Mutating a minibinder against an SCP2 sterol-binding domain-containing protein

Target sequence: MADSGTGGIGGASGAEGIAGLDFASVTPEEFAKIVKGLSGKEITEIAQDGELRARILAEVFARMERQFKPDVAGSLKALIRWKITGVEEVVYETEIAEGTCTVREGRSDAEPRVTLIMSDAEFLKLVSGNASPVTMFMMRKVKIAGDVALASGLTRYFDIPKA

Starting binder: SELRKVRSKLKAKQIFYIELAKQDLSKEEVLEIKKNFYEFVREAKEILRKAGESEEAKELREKLKTVVRLYEKFFREKLKEFQ

Predicted starting complex, target first:
């Protein structure tokens, strides 16, 4: 009803707010609040615009690289495959090795240590801190193939607020 | 194989049990998790029943009993918090 109210981003409401978001400058806490304010309907509307969906996913994954915590990761070596379901499946891979985190769109031939399968909405909730991997798994909002222990604690390697 | 899938899901449920107990869950979330858990149990029992008496099937039946006991205690304790 009143989702046309204020926004911290040019007065825009939910969907417009994330569409115009400066992902490079937004704080983890601000990002969490923005995603928390999005309804499922708003996320569905965003995801139906293929160009907008692709841009948002690319920005969120690029943000993941920037939020990486090398000191927490230590000697962790993992290839993580993300399958983001929606109008069409989009695949990203996160490679953590030697204290670095590299994200790329697409599926390599390498065997991932863990594969995570979730919707656009669940992905936004996870990476913003609005859902925990454990709760998402137990509520069947994410499918996990491979190293479940890595998946269960994945968000600790990134600067993400606790839900 | 179907048995390998059961083994993987049981392992995942055991790994997640400790972390699940730490979550601040609403009643609705506990009930949804409980519903999903018993769907898994029903599916696993059917697969194990069809697998007969192989050594792997016997091992997985015992693991399933253990996981069920853990989760039933968890559900019972959590649902008491909402009474």
């Amino acid at each position: 009803m009143a989702d046309s109210g204020t926004g911290g981003i040019g007065g825009a409401s939910g969907a417009e707010g994330i569409a115009g978001l400066d992902f490079a400058s937004v704080t983890p806490e601000e990002f969490a609040k923005i995603v928390k304010g999005l309804s499922g309907k708003e996320i569905t509307e965003i995801a139906q615009d293929g160009e907008l969906r692709a841009r948002i996913l690319a920005e969120v994954f690029a943000r993941m690289e920037r939020q990486f915590k090398p000191d927490v990761a230590g000697s962790l070596k993992a290839l993580i495959r993300w399958k983001i379901t929606g109008v069409e499946e989009v695949v990203y891979e996160t490679e953590i090795a030697e204290g670095t985190c590299t994200v790329r769109e697409g599926r390599s031939d390498a065997e991932p240590r863990v594969t995570l399968i979730m919707s656009d909405a669940e992905f936004l909730k996870l990476v913003s801190g609005n859902a925990s991997p454990v709760t998402m798994f137990m509520m069947r909002k994410v499918k996990i193939a491979g190293d479940v222990a890595l998946a269960s604690g994945l968000t600790r390697y990134f600067d993400i607020p606790k839900a | 194989s179907e048995l390998r899938k059961v083994r993987s899901k049981l392992k995942a449920k055991q790994i997640f049990y400790i972390e699940l107990a730490k979550q601040d869950l609403s009643k609705e979330e506990v009930l949804e998790i409980k519903k999903n858990f018993y769907e898994f149990v029903r599916e696993a029992k059917e697969i194990l029943r069809k697998a007969g008496e192989s050594e792997e099937a016997k091992e997985l039946r015992e693991k399933l009993k253990t996981v069920v006991r853990l989760y039933e205690k968890f559900f019972r304790e959590k649902l008491k918090e909402f009474q």

All structures and binding outcomes here were computed, not measured.

1. I15Y in the binder: likely on par with the running best, which was still the starting design. On the binder's first helix, I15 had rested against target V148 and A149, whereas tyrosine reached only A149. The larger, more polar side chain offered no apparent advantage on this nonpolar patch, and I15 stayed.

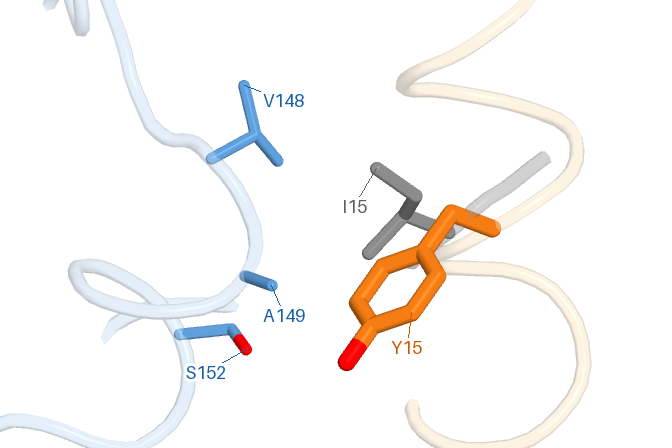
I15Y near target V148, A149 and S152, with the old side chain gray, the new one orange and target residues blue. Here and below, any dashes link polar atoms that lie close in one sampled model; the text goes by what most predictions agree on, which may be fewer bonds.

2. S8E and F40S together made predicted binding stronger. Position 8 had no stable target contact before or after, and position 40, on the second helix, only grazed target R140 either way. The changes lay elsewhere: binder E43 formed a salt bridge with R140, Q23 met target V134, and N36 traded its hydrogen bonds for packing on target M139. Removing the bulky phenylalanine may have let the helix settle differently, but neither mutation was tested alone. Both were carried forward.

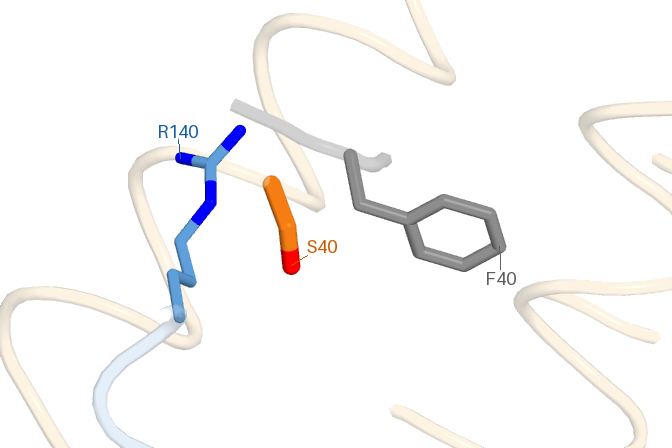
F40S beside target R140.

3. The I33Y mutation boosted predicted affinity for the target. On the second helix, I33 had packed against target M138 and M139. Tyrosine kept those contacts and extended to target T135, hydrogen-bonding to it. A ring suits flexible methionines and a hydroxyl suits threonine, which probably outweighed the loss of binder Q23's hydrogen bond to target S132 and E29's contact with M139. Y33 joined the running best.

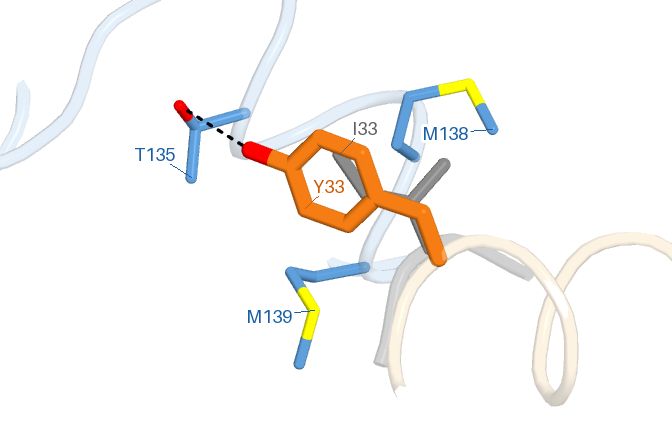
I33Y among target T135, M138 and M139.

4. E32Y plus E43D vs. the running best: far weaker in the prediction. Binder E32 had lain against target M139 while E43 paired with target R140, but the mutant could not be placed reliably on the target. Tyrosine adds bulk and aspartate shortens the acid's reach, so either could have been responsible. Both were dropped.

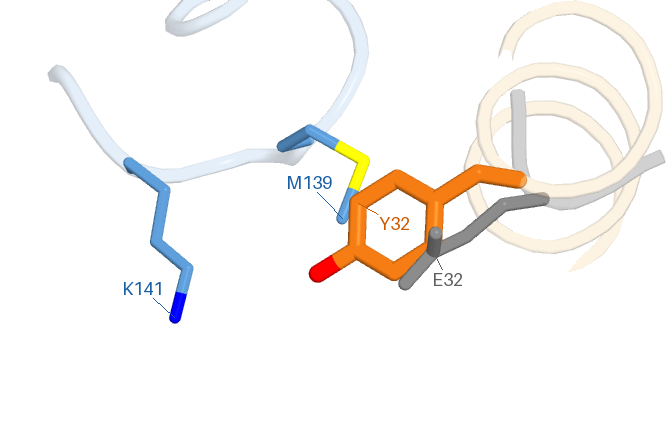
E32Y laid onto the earlier design's pose, near target M139 and K141.

5. With Y33S applied, modelled binding to the target was greatly reduced. Serine touched only target M138, giving up the M139 packing and all contact with T135, and binder F16 lost touch with target P133. Serine has a hydroxyl too, but apparently lacked the length to deliver it and the surface to cover the methionines. Y33 stayed.

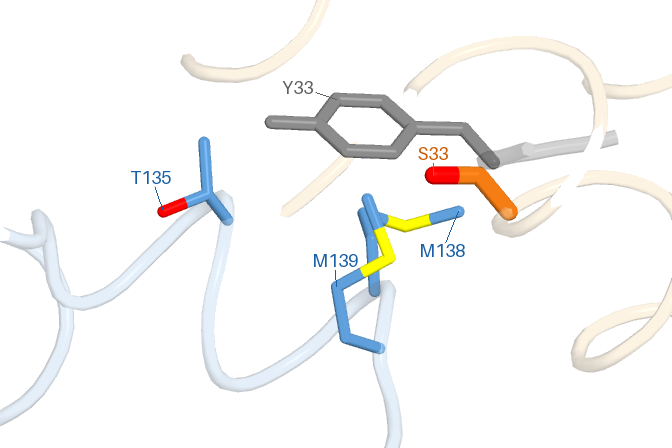
Y33S beside target T135, M138 and M139.

6. L20V and E43D in the binder: likely a much poorer binder than the running best. On the first helix, L20 had spanned target V134 and M138, while the shorter valine reached only M138. Binder F16 also lost target P133, and N36 its hydrogen bond to the M138 backbone. Since D43 kept the salt bridge with target R140, valine looked the likelier cause, though it was not isolated. Neither was kept.

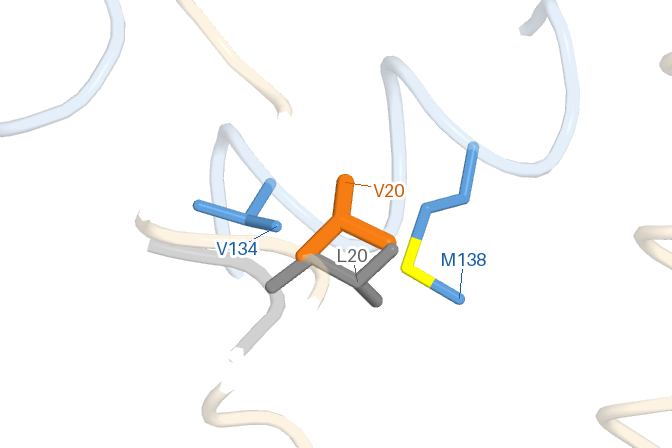
L20V next to target V134 and M138.

7. F16R and F75M together made predicted binding far weaker. Binder F16 had nestled among target P133, V134, F137, I144, V148 and S152, whereas F75, on the third helix, only brushed M138. No dependable binding geometry emerged for the mutant. Forcing a charge into that largely hydrophobic site was the more plausible problem, although F75M may have contributed. The pair was discarded.

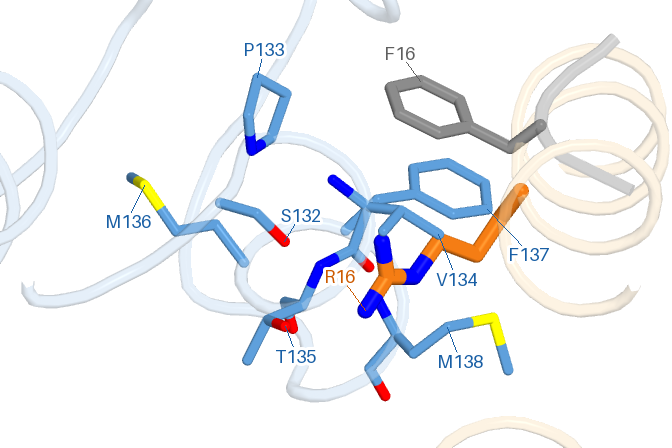
F16R laid onto the earlier design's pose, facing target residues S132 through M138.

8. The L20M and E43N mutations severely compromised predicted affinity, and the complex had no trustworthy arrangement. Methionine is hydrophobic but might not reproduce leucine's branched fit against target V134 and M138, and neutral asparagine cannot form a salt bridge with target R140. Their effects could not be separated, and the binder kept L20 and E43.

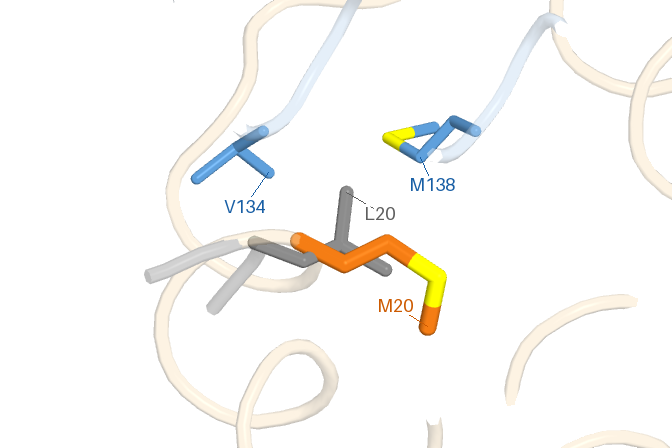
L20M near target V134 and M138.

9. A12D vs. the running best: far weaker, by prediction. The small A12 on the binder's first helix had sat against target F137 and V148, and with aspartate the binder found no convincing placement. A larger, charged group probably could neither fit there nor shed its water without a polar partner. A12 stayed.

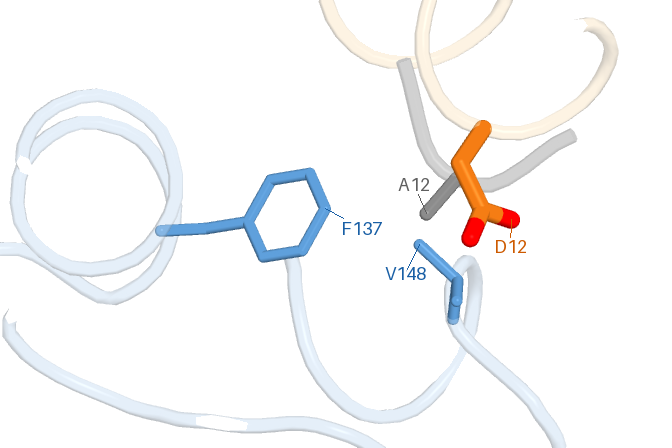
A12D beside target F137 and V148.

10. With K13Y and I15F applied, binding to the target was presumably enhanced. Binder K13 had touched target F137, and tyrosine covered M138 as well. F15 kept isoleucine's contacts with target V148 and A149 and added S152, while binder E8 now engaged target A145 and the G146 backbone. The broader aromatic coverage seemed to outweigh several costs, including the loss of binder E39's salt bridge with target R140 and the approach of binder K9 to that like charge. Unlike the earlier Y15, F15 had no hydroxyl to accommodate, but its share of the gain was unknown. Both mutations entered the running best.

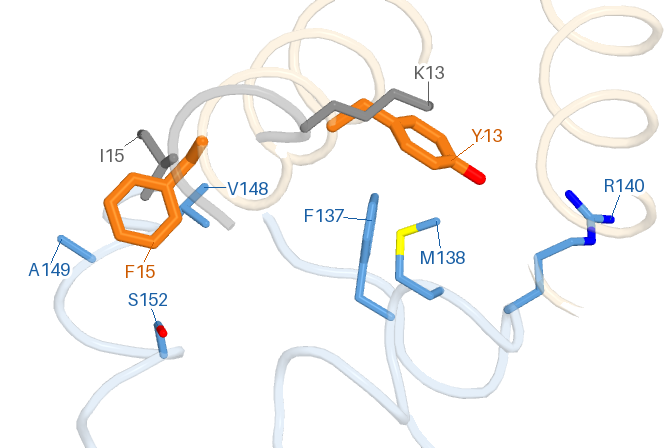
I15F and K13Y with target F137, M138, R140, V148, A149 and S152.

11. Y13K and E39L in the binder: likely a poorer binder than the running best. Restoring lysine kept target F137 but surrendered M138. Leucine leaned on target R140 as glutamate had, though without a complementary charge, and binder S40 lost its hydrogen bond to R140. This fitted a useful role for Y13 without proving it, and neither mutation was kept.

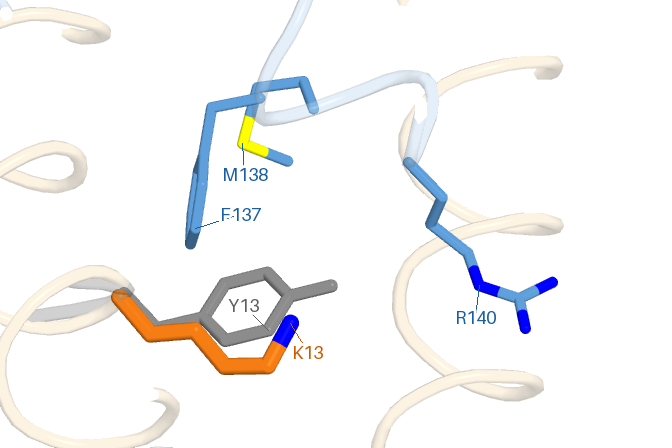
Y13K near target F137, M138 and R140.

12. Q83N made predicted binding essentially no different. Neither glutamine nor asparagine at the binder's C-terminus held a lasting contact with the target, so shortening the side chain had little to disturb. The running best kept Q83.

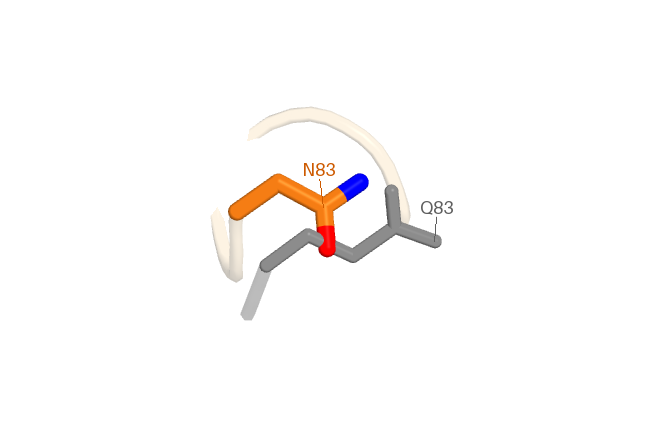
Q83N, with no target residue close enough to be drawn.

13. The F15S mutation sharply compromised predicted affinity for the target. Serine retained target V148 but lost A149 and S152. Nearby, binder E8 stopped packing on target A145, and K11 on V148. Isoleucine, tyrosine and phenylalanine had all been tolerated here, suggesting that the position needed substantial nonpolar surface. F15 stayed.

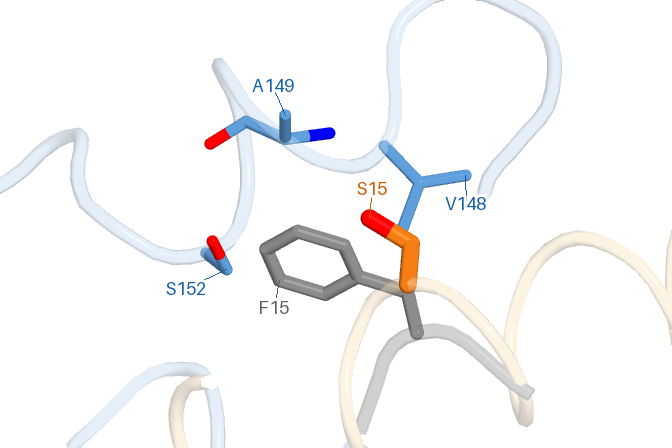
F15S facing target V148, A149 and S152.

14. E8Q plus Q23S vs. the running best: weaker, as modelled. Q8 preserved the hydrogen bond to the target's G146 backbone but no longer packed on A145. Binder K11 lost its own hydrogen bond to G146, and F15 slipped off target S152. Position 23, in a binder loop, barely reached target V134 before or after. The first helix may have loosened, but the contacts did not single out either mutation, and both were dropped.

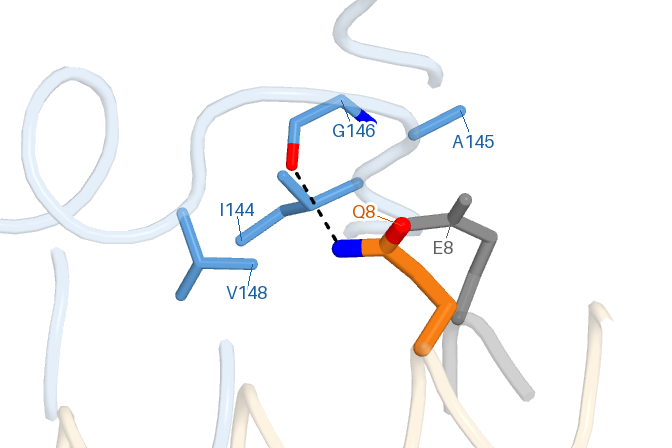
E8Q near target I144, A145, G146 and V148.

15. With Y13L and F16E applied, predicted binding was greatly reduced, and no reliable complex was obtained. Leucine replaced the ring covering target F137 and M138, while glutamate put a charge into the hydrophobic site around target V134, F137 and I144. That echoed F16R with the opposite sign, although both mutants carried a second mutation. Neither change was adopted.

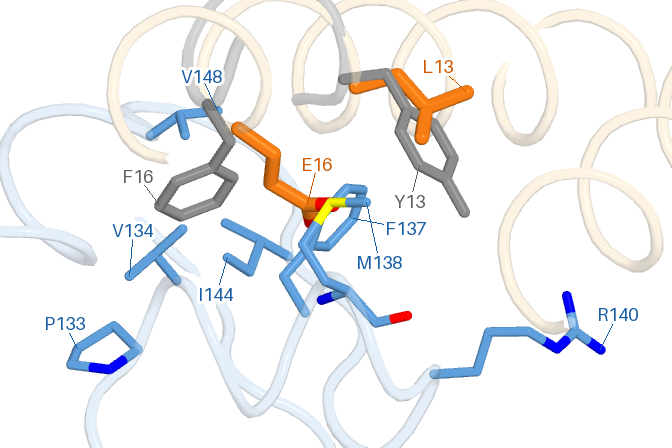
F16E and Y13L laid onto the earlier design's pose, among target P133, V134, F137, M138, I144 and V148.

The best design overall was mutant 10, carrying S8E, K13Y, I15F, I33Y and F40S. It was predicted to bind far better than the start, with a confidently modelled interface.

Final binder: SELRKVREKLKAYQFFYIELAKQDLSKEEVLEYKKNFYESVREAKEILRKAGESEEAKELREKLKTVVRLYEKFFREKLKEFQ

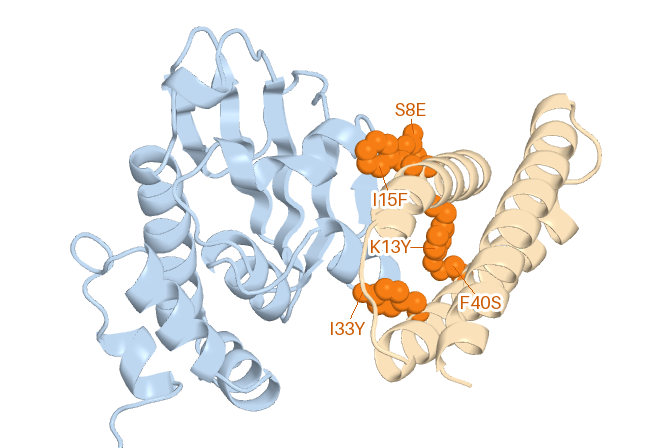
The whole final complex, with the target pale blue, the binder pale orange and side chains that differ from the start as orange spheres.

The predictions favored a binder that covered the target's nonpolar surface around V134, F137, M138, M139 and V148. On the binder's first helix, that meant a small, uncharged A12, a large hydrophobic F15 and an aromatic F16, with Y13 and L20 supported only by paired mutations. On the second helix, they favored Y33, long enough to cover both methionines and hydrogen-bond to target T135.

Polar residues suited the edges: binder E8 and K11 at the target's G146 backbone, and binder S40 and E43 at target R140, though none was tested alone. The clearest things to avoid were aspartate at binder position 12 and shrinking 15 or 33 to serine. Charge of either sign at 16 and replacements for L20 or E43 also looked unfavorable, with less certainty about the individual cause.